Fitting a nanobody to an AlpA family phage regulator

An arginine sits on a short loop of our target, just after a glycine and a leucine, putting a positive charge beside a greasy patch. The target is an AlpA family phage regulatory protein from Chromatiaceae, possibly just one domain of it, and the binder is a 122-residue nanobody.

Target sequence: MHTPATPRRYLRERALAEHLSVHRSTLRRWVARGLMPAPIRLGLRTVVWDAEEIEHWQAARAAAPRGQPE

Starting nanobody: QVQLQESGGGLVQAGGSLRLSCAVSGSISSILDMDWYRQAPGKQRELVASLDDDGSTGYADSVKGRFTITRDNAKNTVYLQMNSLKPEDTAVYYCHAVVAELLDREYIYAYWGQGTQVTVSS

This is the structural model for those sequences.
């Protein structure tokens, strides 16, 4: 068990879509196709993405040929 | 910045009851989810009960019908009423909260309490 001294940052689906400037349906397609980091479950029903993991993924995309999967 | 304070643990005989409390304090705009987990010696931590901001609840099968999670929004406090306790309920119980903080509209944060011991004697 981890006892946090510094809380971890997470993004819910709406905030992540805004963060990436895409529609929620695009996020769902990307998750289904394995094209982005998978969400994690906090508690019983809270589905989120780890913010640091998303930032690493975004950095990798910025270093590659530009294009968003559909 | 956000703190979780648990209370209400202790020693109780099998068949007895305890009520755990977890108070959330700090600069929060909303509490998205509040949960109770437990960890028995030599076992993995497990989710026991969950309560979201819509009032929906969920329970581990091992506690359904015996445990009830409730929330007092005015006090930002979640409770776990534990009835018909069994020795296998013996564990450290941890409060877990997922919150949105007042000065952050983009991210949400997860916090853990320090844990409270529940011991059920046969």
């Amino acid at each position: 068990m981890h006892t946090p001294a510094t809380p971890r940052r997470y993004l819910r689906e709406r905030a992540l879509a805004e963060h990436l400037s895409v529609h929620r349906s695009t996020l769902r397609r990307w998750v289904a196709r394995g094209l982005m980091p998978a969400p994690i479950r906090l508690g019983l029903r809270t589905v989120v993405w780890d913010a640091e993991e998303i930032e690493h993924w975004q950095a990798a995309r910025a270093a590659a040929p530009r294009g968003q999967p559909e | 910045q956000v703190q979780l304070q648990e209370s209400g643990g202790g020693l109780v005989q099998a068949g007895g009851s305890l009520r755990l409390s977890c108070a959330v304090s700090g600069s929060i705009s909303s509490i998205l989810d509040m949960d109770w987990y437990r960890q028995a010696p030599g076992k993995q931590r497990e989710l026991v009960a969950s309560l979201d901001d819509d009032g929906s609840t969920g329970y581990a099968d091992s506690v359904k019908g015996r445990f009830t999670i409730t929330r007092d929004n005015a006090k930002n406090t979640v409770y776990l009423q534990m009835n018909s306790l069994k020795p296998e309920d013996t564990a450290v119980y941890y409060c877990h909260a997922v919150v949105a903080e007042l000065l952050d509209r983009e991210y949400i944060y997860a916090y853990w309490g320090q844990g409270t011991q529940v011991t059920v004697s046969s």

Numbering runs sequentially along each chain, not by an antibody scheme. That arginine is the target's R45, and the nanobody's CDR2 loop faces it, while CDR3 lies along the target's P7 to R12. Every structure and binding effect here comes from computation, not experiment. Each variant makes its swaps in the nanobody and is compared with the baseline, the best design so far.

1. Q: The binder's D33, in CDR1, only grazes the target's L42, G43, L44 and T46. Is this binder predicted to improve with D33N? A: It appears so, and N33 joins the baseline. The asparagine grazes the same residues, while its neighbor L32 now packs against the target's R12. That contact may help, but the local contacts don't explain the gain.

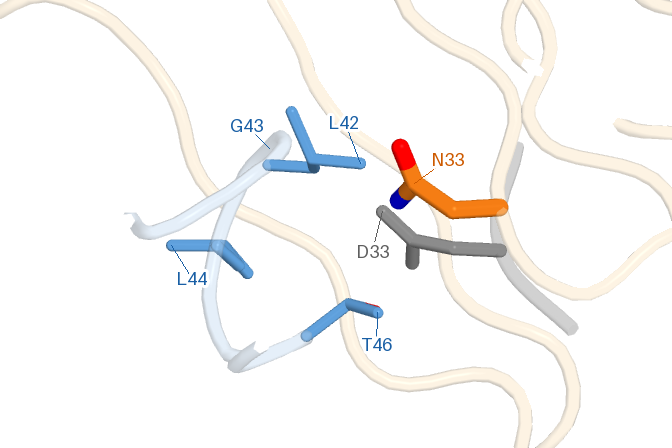
D33N beside the target's L42, G43, L44 and T46, with the old side chain gray, the new one orange and target residues blue. In every panel, a dashed line is a polar contact in that particular model; the text counts only contacts that most of the models share.

2. Q: In CDR3, Y109 rests against the target's P7 and R9. Any predicted binding penalty from Y109W? A: Yes, a penalty. Tryptophan keeps those partners and reaches R8 too, so touching more of the target isn't enough. The larger ring may simply fit less comfortably.

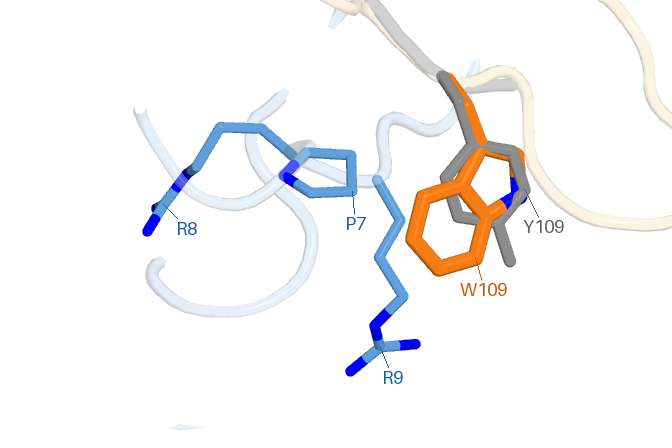
Y109W with the target's P7, R8 and R9.

3. Q: Y109P replaces that same tyrosine, lying on the target's P7 and R9, with proline. Is the variant predicted to bind more tightly than the baseline? A: No, far less tightly, and it has no reliable modelled pose. Proline removes the aromatic ring and restricts the backbone, which could disturb the hydrogen bonding between the adjacent I108 and the target's Y10.

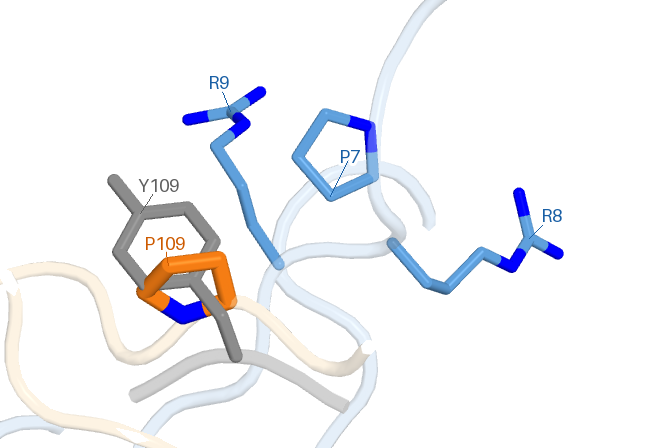
Y109P with the target's P7, R8 and R9.

4. Q: L32 in CDR1 packs against the target's R12, and D54 in CDR2 forms a salt bridge with its R45. Does L32G/D54N improve predicted binding? A: It appears not; little changes, and the baseline stays. Neither new residue holds a steady contact, though the binder's N33 gains a hydrogen bond to the target's T46. The lost contacts may be worth little, or the changes may offset one another.

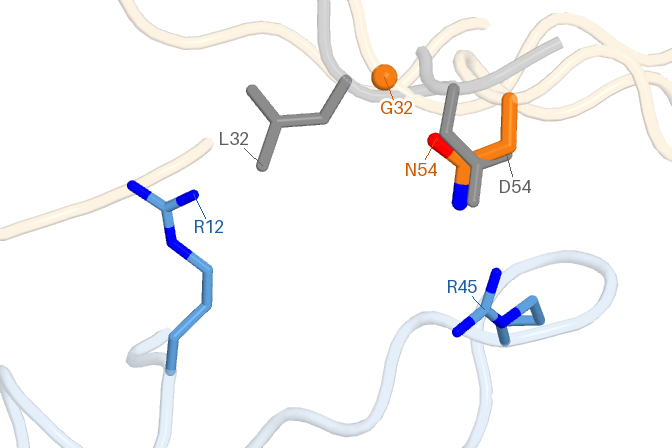
L32G/D54N with the target's R12 and R45.

5. Q: Y107, in CDR3, nestles against the target's R9, L11 and A51. Does Y107H carry a predicted penalty? A: Yes, it does. Histidine keeps R9 and L11 and adds a hydrogen bond to R9, but loses A51. The binder's I108 also picks up the target's V48. A smaller, more polar ring probably fills this partly hydrophobic spot less well.

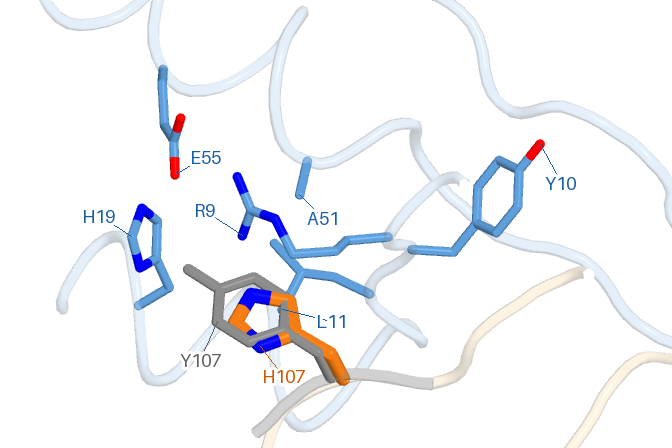
Y107H among the target's R9, Y10, L11, H19, A51 and E55.

6. Q: Y109L puts leucine where tyrosine meets the target's P7 and R9. Should we expect tighter binding than the baseline's? A: No, the prediction is weaker. Leucine touches the same residues. Elsewhere, the binder's Y37 and E106 gain contacts with the target's G43 and A15, while L32 loses R12. Taken with tryptophan and proline, this suggests that tyrosine's particular size and flat shape suit the spot.

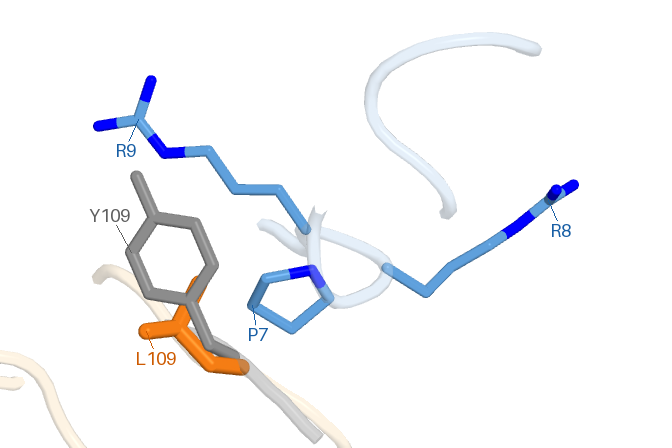
Y109L with the target's P7, R8 and R9.

7. Q: I108, in CDR3, makes a backbone-to-backbone hydrogen bond with the target's Y10 and packs against Y10 and R12. Is the binder improved by I108V? A: In the model, it appears so, and V108 is carried forward. Valine keeps all those contacts, and N33 gains a hydrogen bond to the target's T46. Still branched and suited to an extended backbone, but one carbon smaller, valine may let the loop settle more snugly.

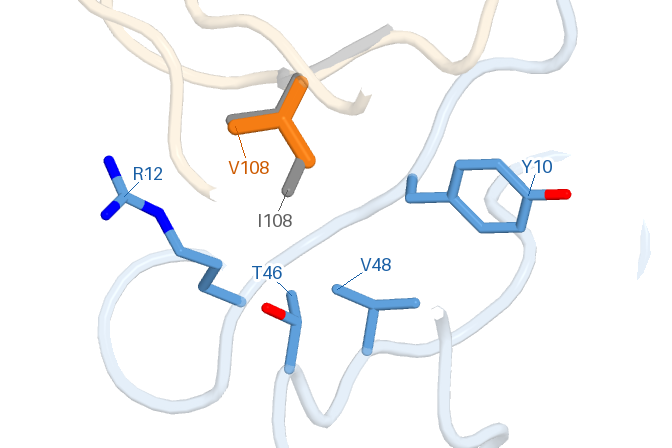
I108V with the target's Y10, R12, T46 and V48.

8. Q: D54G removes the CDR2 side chain that forms a salt bridge with the target's R45. Any predicted penalty? A: None, and no bonus either, so D54 stays. Glycine has no lasting contact with the target, N33 loses its bond to T46, and the binder's D52 slips off the target's L44. The bridge seems dispensable, perhaps because water competes well for these charges.

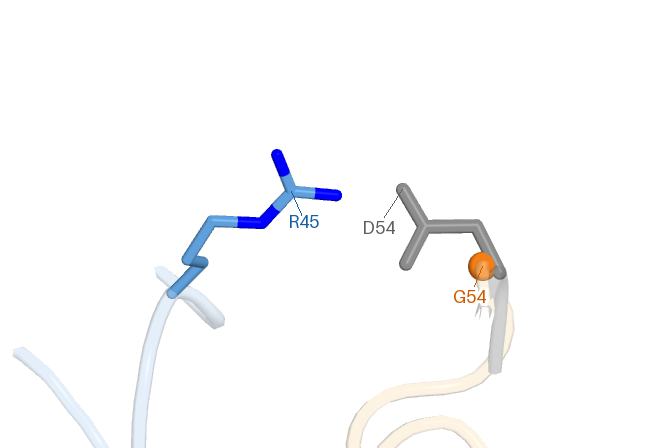
D54G near the target's R45.

9. Q: Y111, at the end of CDR3, leans on the target's P7. Is the Y111K variant predicted to bind more tightly than the baseline? A: No, less tightly. Lysine finds no steady partner, and the binder's A110 loses its backbone hydrogen bond with the target's R8. Contacts around the target's L44 and R45 reshuffle too. A flat ring likely suits proline better than a flexible positive chain does, especially near arginines.

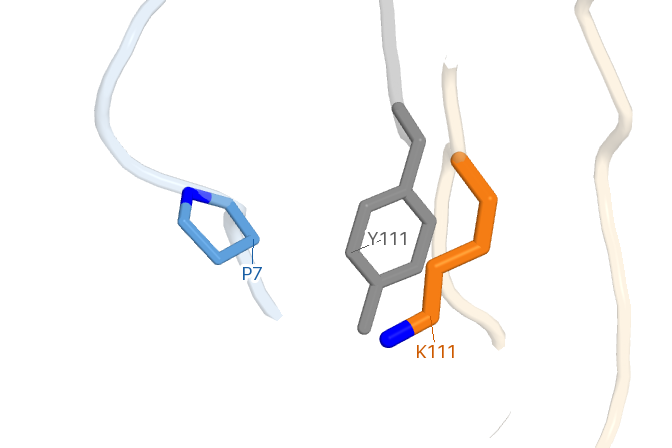
Y111K near the target's P7.

10. Q: A110, in CDR3, packs against the target's Y10 and shares a backbone hydrogen bond with its R8. Does A110Y improve the binder's predicted fit? A: It appears not; modelled binding worsens greatly. With no trustworthy pose, there are no new contacts to read. One possibility is that a bulky, rigid ring has no room beside Y10.

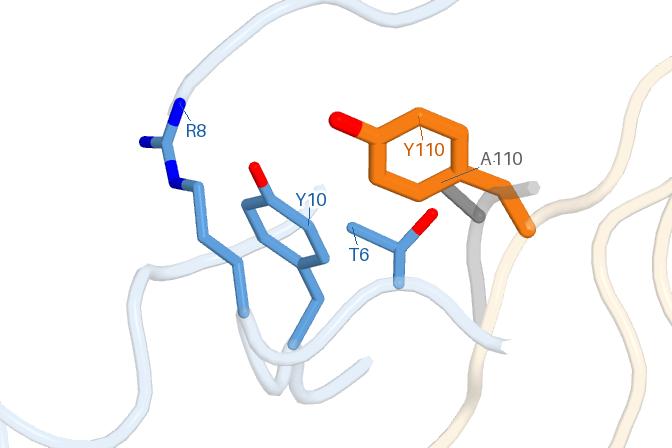
A110Y with the target's T6, R8 and Y10.

11. Q: In CDR2, D54 pairs with the target's R45, while S56 only brushes its L44. Any computed penalty from D54E/S56T? A: None, but no bonus, and the baseline stands. Glutamate keeps the charge without holding the salt bridge, and threonine packs against R45. As with D54G, N33 loses T46 and D52 loses L44. The nanobody seems to tolerate different ways of meeting this arginine.

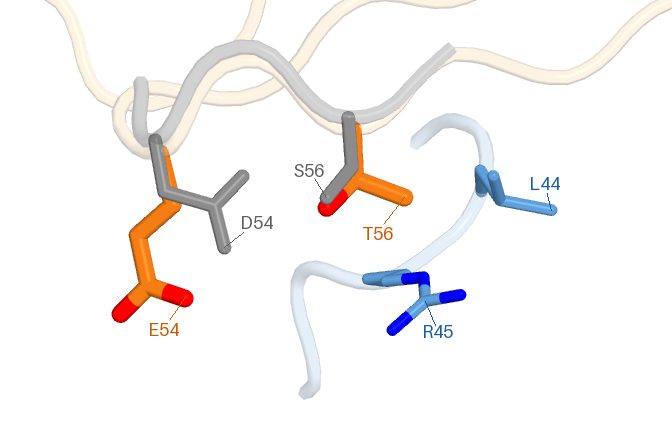
D54E/S56T with the target's L44 and R45.

12. Q: S50, in CDR2, sits against the target's G43 and L44 and hydrogen-bonds to the L44 backbone. Is S50D expected to bind more tightly than the baseline? A: No, far less tightly. Aspartate keeps the hydrogen bond and the G43 contact, but both it and D52 lose their packing on L44. The likely cost is pressing a charge against a hydrophobic patch, where it must give up water.

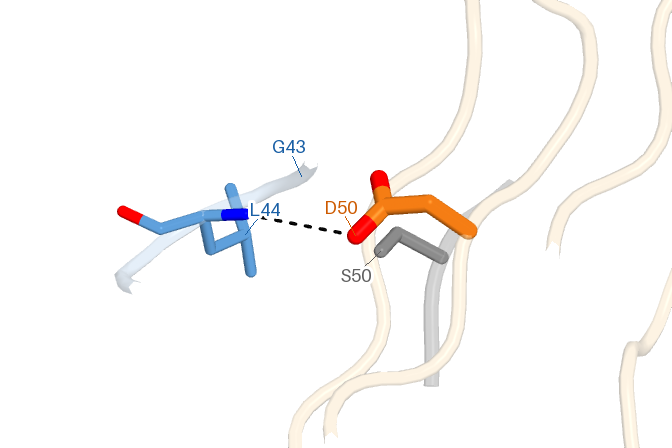
S50D with the target's G43 and L44.

13. Q: A110E puts glutamate in place of the alanine that touches the target's Y10 and bonds to the R8 backbone. Is the binder predicted to improve? A: It appears so, and E110 enters the baseline. The R8 bond goes, as does D52's contact with L44, but glutamate hydrogen-bonds to Y10 and packs against Y10 and L42. The framework's Y37 also bonds to the target's G43 backbone. A slim, flexible chain can probably reach across where tyrosine's ring cannot.

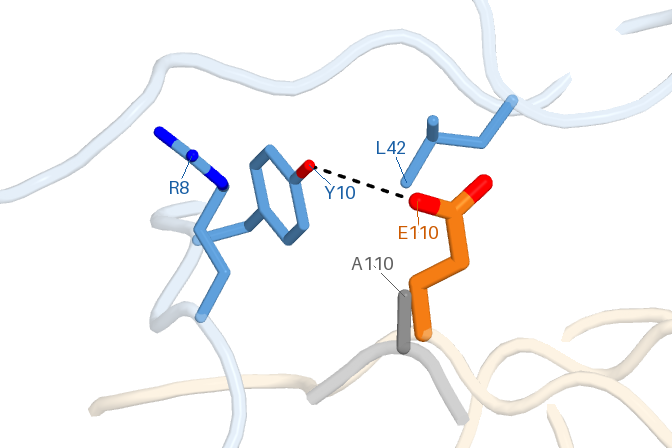
A110E with the target's R8, Y10 and L42.

14. Q: D54L trades the salt bridge to the target's R45 for a hydrophobic side chain. Any predicted binding penalty? A: Yes, a penalty. Leucine makes no steady contact, and D52 stops packing against R45. Since glycine gives up the bridge at no apparent cost, albeit on an earlier baseline, the trouble is more likely leucine itself, left exposed or nudging the loop.

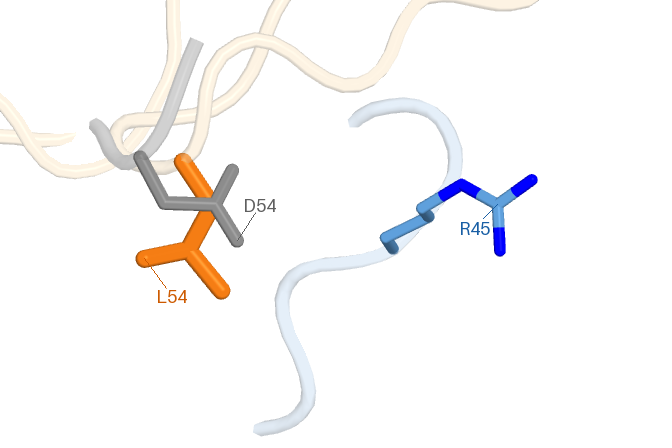
D54L near the target's R45.

15. Q: D52, in CDR2, packs against the target's R45 and forms its own salt bridge to it. Does the D52Q variant bind more tightly than the baseline in the model? A: No, about as tightly, so D52 remains. Glutamine keeps the packing and hydrogen-bonds to the target's T46, while the salt bridges from both 52 and 54 disappear. The new bond may compensate, or charge pairing here may count for little.

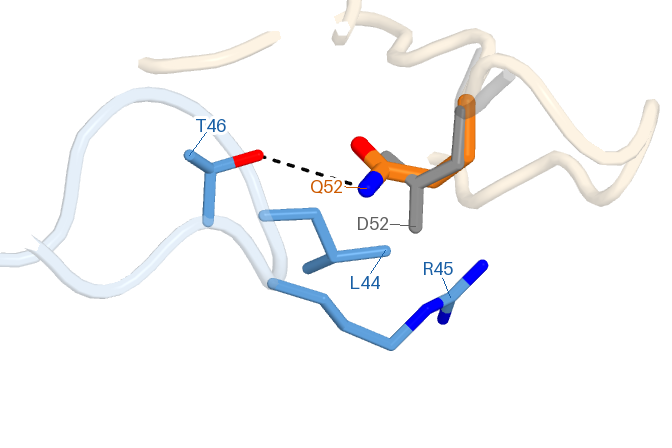
D52Q with the target's L44, R45 and T46.

16. Q: In the current baseline, S56 of CDR2 just skims the target's R45. Does S56T alone improve predicted binding? A: It appears not; essentially nothing changes, and serine stays. Threonine packs against R45 and hydrogen-bonds to it, and the framework's L47 gains contact with the target's G43. These additions bring no net benefit, and the contacts don't say why.

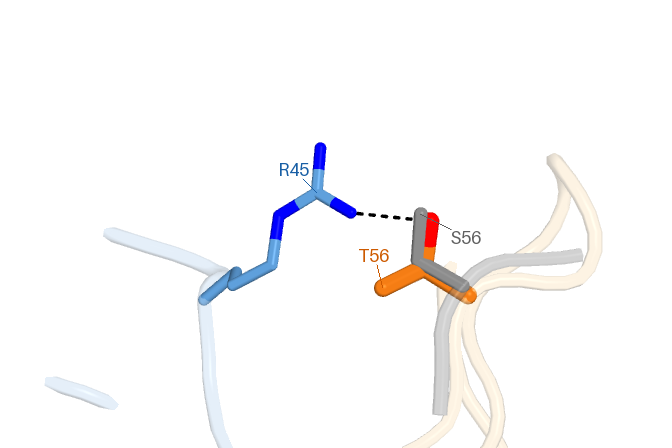
S56T beside the target's R45.

17. Q: N33 in CDR1 hydrogen-bonds to the target's T46, while E101 in CDR3 has no steady contact. Any predicted penalty from N33E/E101L? A: None; it's a bonus, and both swaps are kept. E33 packs against the target's G43 and L44 and hydrogen-bonds to T46 and to the backbone from L44 to T46. The binder's T57 backbone now bonds to R45, while D52 lets go of R45 and Y37 loses its G43 bond. L101 stays clear of the target. Glutamate's longer reach is a plausible explanation, but neither swap is tested alone.

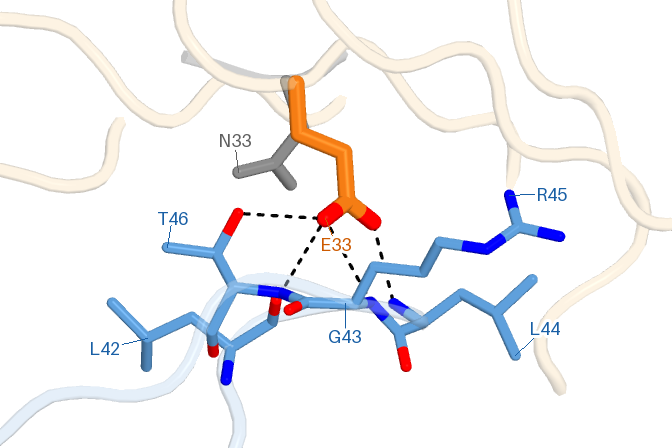
N33E, from the N33E/E101L variant, with the target's L42, G43, L44, R45 and T46.

That variant is the overall best. It carries D33E/E101L/I108V/A110E relative to the start, has a confidently modelled interface, and is predicted to bind far better.

Final nanobody: QVQLQESGGGLVQAGGSLRLSCAVSGSISSILEMDWYRQAPGKQRELVASLDDDGSTGYADSVKGRFTITRDNAKNTVYLQMNSLKPEDTAVYYCHAVVALLLDREYVYEYWGQGTQVTVSS

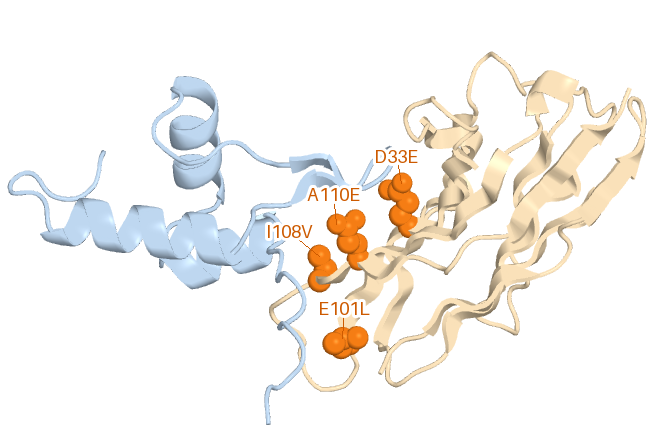
The final complex, with the target pale blue, the binder pale orange and side chains that differ from the start as orange spheres.

So what does this target want? Along its P7 to R12 stretch, the predictions favor a closely fitted CDR3: tyrosines at binder positions 107 and 109, with a compact valine between them whose backbone pairs with the target's Y10. They prefer tyrosine to lysine at 111, although its P7 contact is absent from the final model. At 110 they favor a flexible glutamate reaching the target's L42, which the binder's V98 also touches. E106 meets the target's L11 and H19 but is never varied.

At the target's G43 to T46 stretch, the predictions favor a small, uncharged serine at 50 against L44. The best design also has glutamate at 33 bonding to the backbone there, though it shares the credit with L101. Salt bridges to R45 appear optional, and positions 52, 54 and 56 tolerate the polar swaps tried.

The swaps to avoid, by these predictions, are above all proline at 109, tyrosine at 110 and aspartate at 50, followed by histidine at 107, tryptophan or leucine at 109, lysine at 111 and leucine at 54.